Student: What stands out about this site on the plant protein maspardin?

Tutor: A lysine, which reaches from a target helix toward a largely hydrophobic strand. All structures and binding outcomes here come from prediction, not measurement.

Student: The target sequence is MKGVGGGAASPGDYVYFKSVVPLHKISIGSKLWRYYDFGPKVVPPLVCIPGIAGTADVYYKQIMSLCMKGYRVISIDVPQVWNHHEWIHSFEKFLDSMNIHHVHIYGTSLGGFLAQIFAEHRPRRVKSLVLSNTFLETHKFAAAMPWSPVNPRWSP

The starting minibinder, 90 residues long, is LNYEDIEILLQTSETVILRLRPAPGGNPPIIMVIDFAADGLKVISAKKDGNTATIYAYDSKKKVYYKATLEVKDGKWSLTIEPIKESEVQ

Predicted starting complex, target first:
């Protein structure tokens, strides 16, 4: 039998993601924020911070998978910041502009470092940290979630 | 951040998921996900003893055993990974 393609990461999956999940752009102070915010508009959401050379796009499979399970997922591009205090201030302003008082944060490599810095300086804003040594496949990502959605029947 | 306890939430041949519980006072817990398969390792065992979690793993290509130690001490956590002899695997 001639091979039928069975790749887990096809271009069609990403094209579909881009067609249904808008990339948001907002300027807050001197920082341009690019991000996805998808799923039921519940609080607190999961905020995913990419690692080195990553953008908000890297989490497209995780966004689709978790949102179907009732999680709200925000995935960010890290804005240009020069030090820890600038990162903390910028991220706090971003959360405030979205009327988000508390978050769960996921990070790997650089994203994990940034997540930990924020939690150290703003612990009352952070419900939990999820840290990994490498980028996780969707099943491992879902297994790491520290809470279950209250009402999993989400519809747009 | 000030942590006082470690809990192993999940162990598979590829991954160990742990929770570090904060001391009372509002610090967030950390869920730590260690993906050994990403480094070509297979998990043999993971055990908690007090404030230490010890994970043994094997690299079948290099034929080297490793011991990963996650420890909470003085409110802080640390993770080390070192090669060991097969006779030291538990």

How do they meet?

Tutor: The binder's third strand pairs with the target strand through backbone hydrogen bonds, from binder P29, I31 and V33 to target L129, L131 and N133. The lysine, target K140, forms salt bridges with binder E14 and D35.

Student: What does D35Q+A37I do in the first trial?

Tutor: Besides its salt bridge, D35 hydrogen-bonds to the target N133 backbone and rests on T134, while A37 grazes K140. The pair underperforms the start in silico. The binder shifts, Q35 pairs its backbone with target N133 and F135, and I37 brushes F135 and L136. Losing the charge opposite K140 may be the cost, though neither mutation is tested alone.

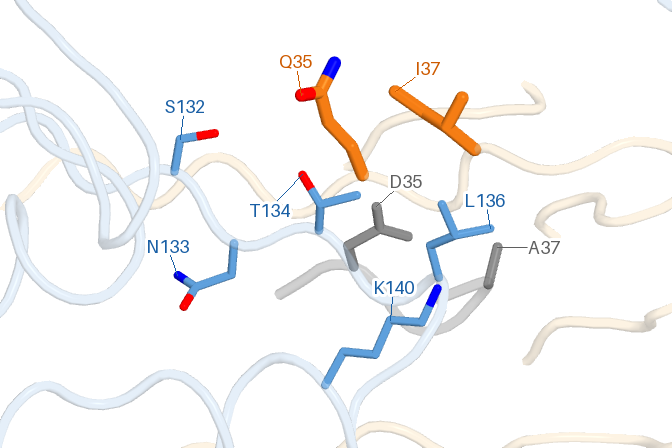
D35Q+A37I near target N133, T134 and K140, with old side chains gray, new ones orange and target residues blue. The close-ups each come from a single predicted structure, whose polar contacts are dashed; the description keeps to bonds found in a majority of the models.

Student: And I30K, where the isoleucine lies against target L129 and L131?

Tutor: It underperforms in silico by a wide margin, with no reliable placement on the target. Two leucines offer nothing to offset a charge, so lysine probably suits this spot poorly.

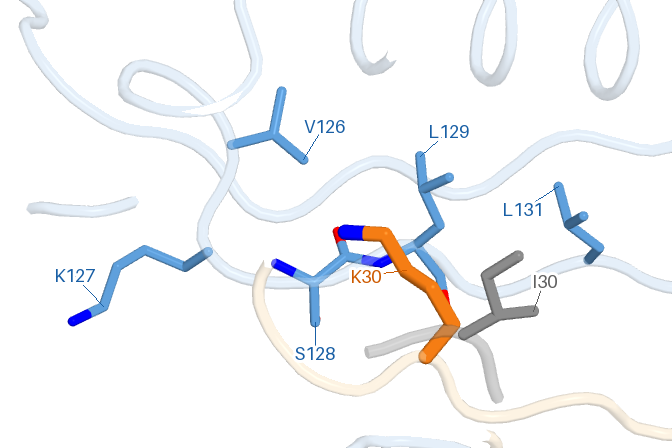
I30K laid onto the earlier pose, beside target L129 and L131.

Student: How about P29F+I34L?

Tutor: Binder P29 touches target S128 and pairs with L129, and I34 only skims N133. In silico, the variant underperforms the start. In a shifted pose, F29 keeps the backbone bond but leaves S128, and L34 meets target F135. The bulky ring may fit badly at the strand's beginning, but either mutation could be responsible.

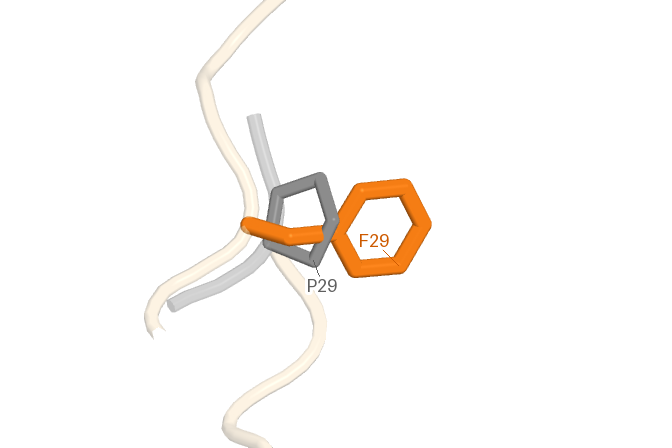
P29F, with the old binder laid onto the new pose and no target residue near enough to draw.

Student: What happens with M32R+V33I?

Tutor: Binder M32 grazes target L131. V33 pairs with L131 and N133, and its side chain sits against S132 and L136. This design badly underperforms in silico. R32 still grazes L131, while I33 adds target V130 and A144 but loses the N133 bond. The extra bulk might loosen the pairing, or arginine might be unwelcome beside leucine.

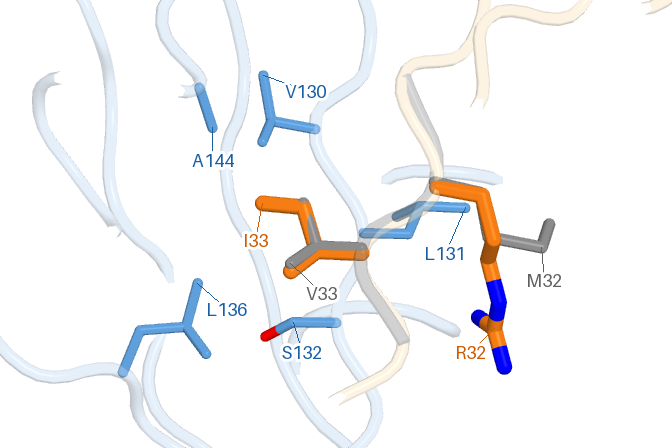
M32R+V33I near target V130, L131, S132, L136 and A144.

Student: L9V changes a first-strand residue with no lasting target contact. What follows?

Tutor: It outperforms the start in silico and becomes the running best. V9 makes no lasting contact either, but binder I17 now reaches target A144 and M32 settles on L131. Any benefit is presumably indirect, perhaps through the binder's own packing.

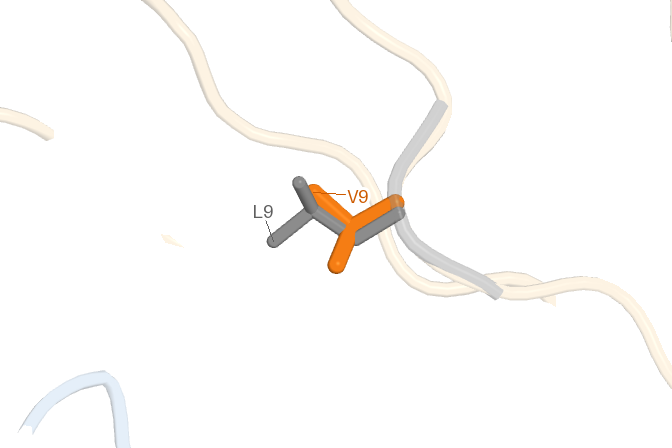
L9V, with no target residue near enough to draw.

Student: What about P29Q+I30L+M32I on top of that?

Tutor: Binder P29 touches target S128 and pairs with L129, I30 covers L129 and L131, and M32 lies on L131. The trio outperforms the running best in silico and is carried forward. Q29 adds a backbone bond to target K127 and a hydrogen bond to S128. L30 keeps both leucines, I32 only brushes L131, and binder L1 gains a bond to the target E120 backbone. Unlike proline, glutamine has a backbone NH to donate, which plausibly extends the pairing, though the three mutations share the credit.

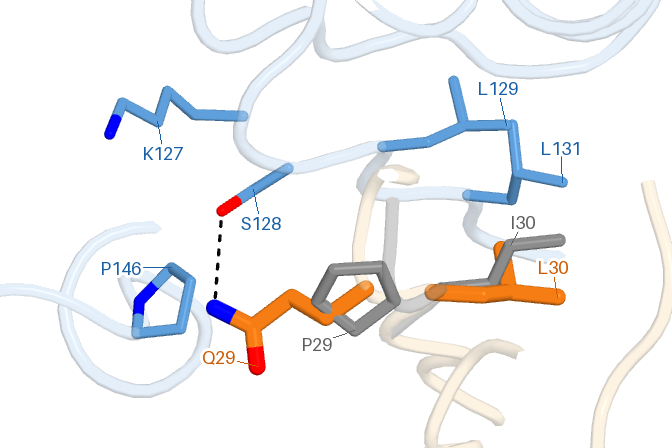
P29Q and I30L beside target K127, S128, L129 and L131.

Student: Then I17Y+I31W+I34T?

Tutor: Binder I17 rests on target A143 and A144, and I34 skims N133. I31 pairs with L129 and L131 while touching V130 and P146. The result heavily underperforms the running best in silico, and no credible complex emerges. Two large aromatics may overcrowd the space between the target's strand and helix, although I34T could contribute.

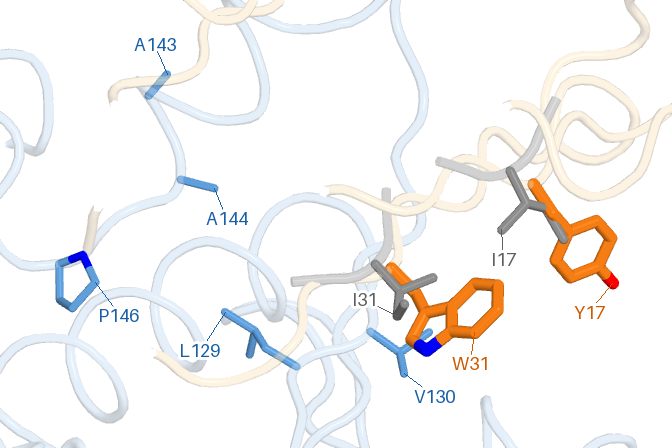
I17Y and I31W near target V130, A143, A144 and P146.

Student: How does I31V+W77N fare?

Tutor: It changes the same I31, along with binder W77, which lies against target L131. In silico it underperforms by a long way. V31 keeps its backbone bonds and V130 but loses P146, and N77 merely grazes target F135. The binder moves, breaking the E14 salt bridge and parting V33 from L136. Both mutations remove hydrophobic bulk that probably steadies the pairing.

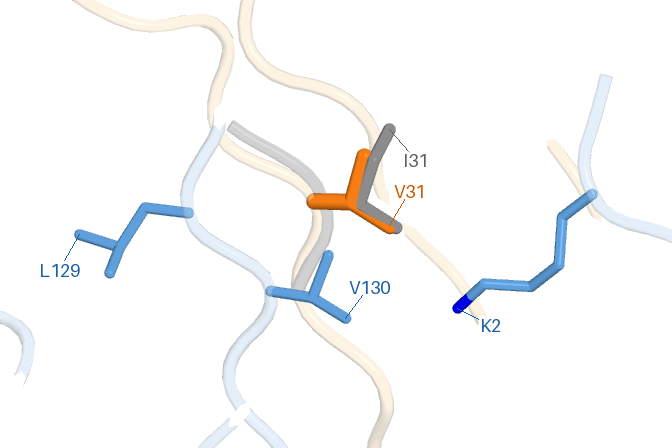
I31V near target L129 and V130, with the old binder laid onto the new pose.

Student: And I6P, in a binder loop with no steady hold on the target?

Tutor: This one underperforms the running best in silico. P6 has no steady contact either, and binder L1 loses its bond to target E120. Proline may redirect the start of the chain, but the contacts explain little.

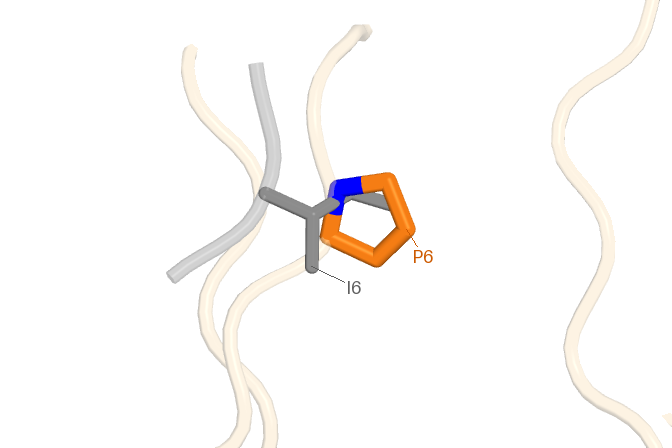
I6P, with no target residue near enough to draw.

Student: What comes of E14K+I17V+Q29T?

Tutor: Binder E14 forms a salt bridge with target K140, I17 covers A143 and A144, and Q29 bonds with K127, S128 and L129. Together the mutations underperform in silico. K14 and V17 lose their hold on the target, and T29 keeps only the backbone bonds. The pose slides, bringing binder I34 and D35 to target F135 and pulling I31 off P146 and V33 off L136. Repulsion between K14 and K140 is one likely cause among several.

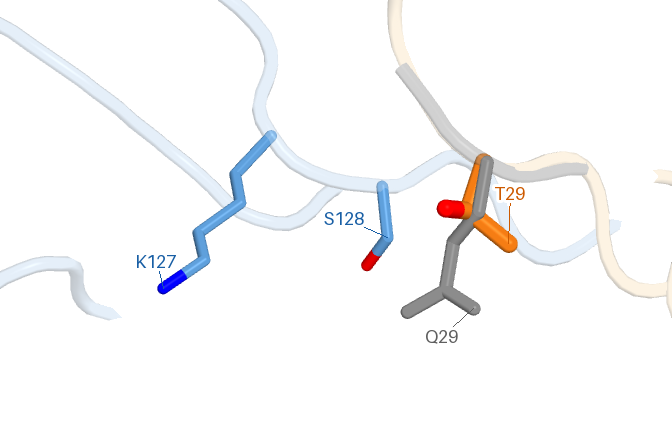
Q29T near target K127 and S128, with the old binder laid onto the new pose.

Student: What of V33Y alone, where the valine nestles against target S132 and L136?

Tutor: It sharply underperforms the running best in silico. Y33 keeps the backbone bonds and S132 but loses L136. The binder again slides toward target F135, giving up the E14 salt bridge and I31's contact with P146. The space seems too small for a ring, and even isoleucine belongs to a poorer design in the M32R+V33I trial.

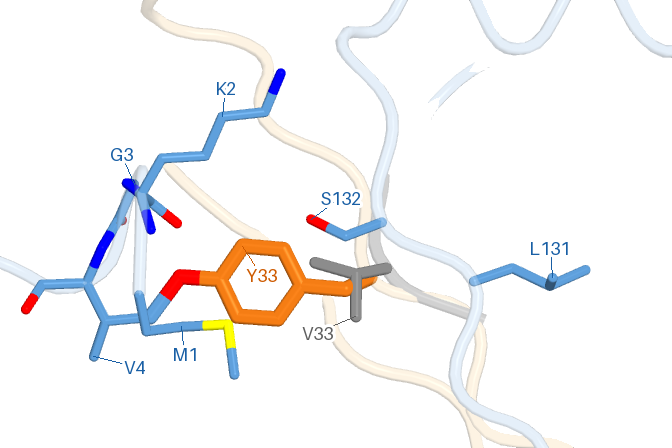
V33Y near target L131 and S132, with the old binder laid onto the new pose.

Student: And D35L?

Tutor: Binder D35 bonds to the target N133 backbone, touches T134 and forms a salt bridge with K140. Leucine here underperforms severely in silico, leaving no trustworthy pose. It is similar in size but can make neither polar interaction. Along with the earlier D35Q pair, this suggests the carboxylate matters.

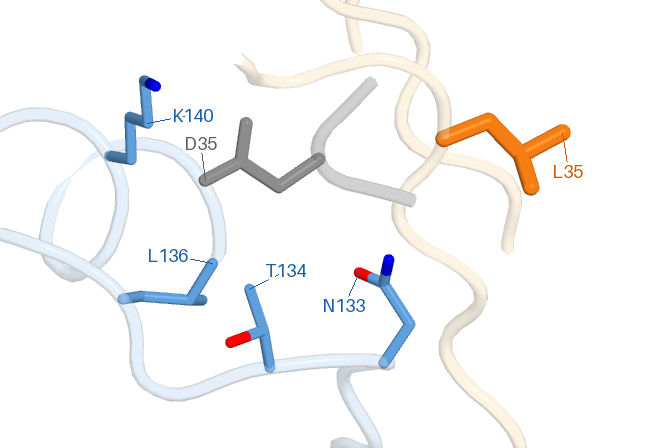
D35L laid onto the earlier pose, near target N133, T134 and K140.

Student: Where does I17L+L30W+I34A lead?

Tutor: Binder I17 sits on target A143 and A144, L30 on L129 and L131, and I34 just reaches N133. The combination greatly underperforms in silico, again without a dependable pose. Tryptophan may be too large for the leucine patch, and replacing two β-branched residues may weaken the binder's strands. These effects cannot be separated.

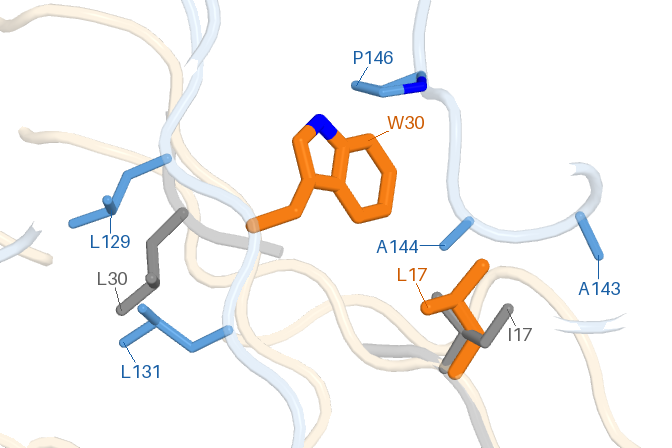
I17L and L30W laid onto the earlier pose, near target L129, L131, A143 and A144.

Student: What about I6P+Q29L?

Tutor: Binder I6 has no lasting contact, while Q29 pairs with target K127 and L129 and hydrogen-bonds to S128. Against the running best, the pair underperforms in silico. L29 keeps the pairing and touches S128 and P146, but lacks the hydrogen bond to S128. That loss may matter, yet I6P underperforms on its own, so the blame is uncertain.

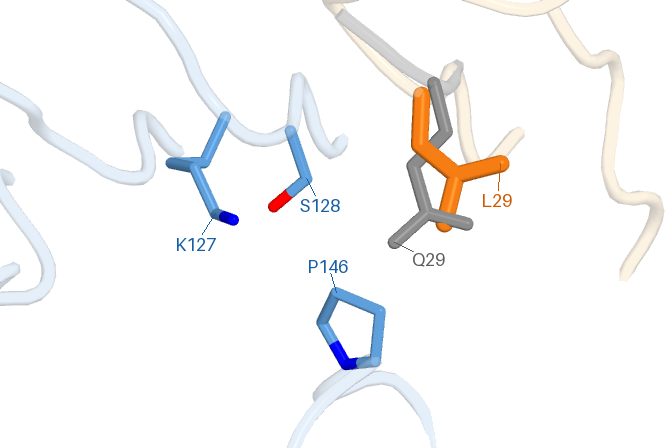
Q29L beside target K127, S128 and P146.

Student: And I6P+L10E?

Tutor: Binder I6 lies clear of the target, and L10 grazes target A143. This pair outperforms the running best in silico and takes its place. P6 stays clear and E10 still only grazes A143, but binder V33 gains target A144 and D35 gains L136. Since I6P alone underperforms, L10E appears to make the difference, at least alongside proline. It makes no salt bridge, and the contacts leave its mechanism unclear.

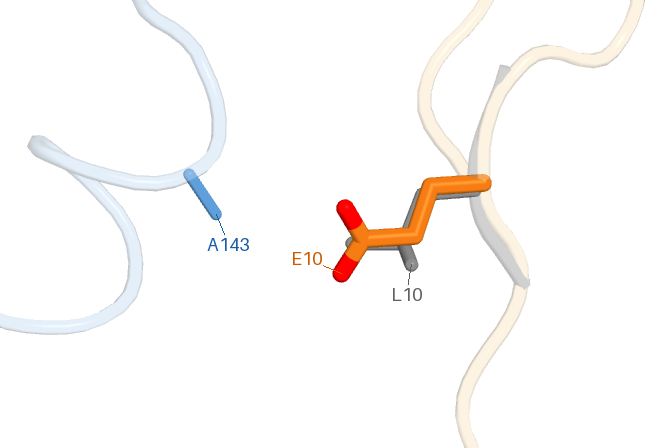
L10E near target A143.

Student: Which design is best overall?

Tutor: That one, which carries I6P+L9V+L10E+P29Q+I30L+M32I. It far outperforms the start in silico, and its interface is predicted with confidence. Its sequence is LNYEDPEIVEQTSETVILRLRPAPGGNPQLIIVIDFAADGLKVISAKKDGNTATIYAYDSKKKVYYKATLEVKDGKWSLTIEPIKESEVQ

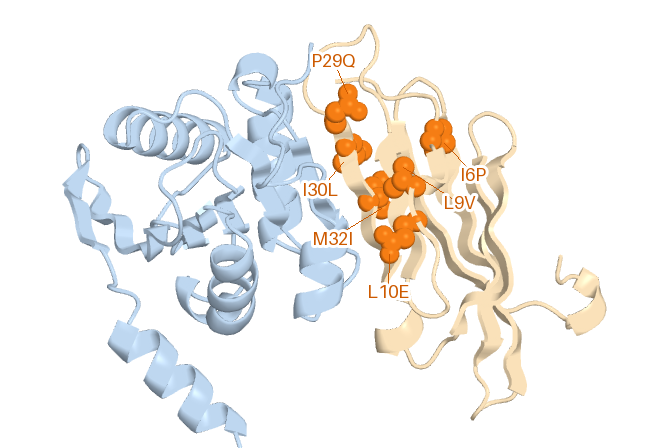
The final complex, with the target pale blue, the binder pale orange and side chains that differ from the start as orange spheres.

Student: So what does this target want from a binder?

Tutor: The predictions favor a strand paired along target K127 to N133, through binder positions 29, 31 and 33. Glutamine suits 29, perhaps mainly for its backbone, since its S128 hydrogen bond is absent from the final model. Position 30 favors leucine or isoleucine against target L129 and L131, with binder W77 also on L131. Binder I31 fits target V130 and P146, the compact V33 fits S132 and L136, and I17 covers A143. Target K140 is best met by acids, above all binder D35 and probably E14. Valine at 9 and glutamate at 10 seem to help indirectly.

The predictions disfavor lysine at 30, tyrosine at 33 and loss of the acid at 35. With less certainty, because these mutations come in groups, they also disfavor large aromatics at 17, 29, 30 and 31, positive charge at 14 or 32, and smaller side chains at 31 and 77.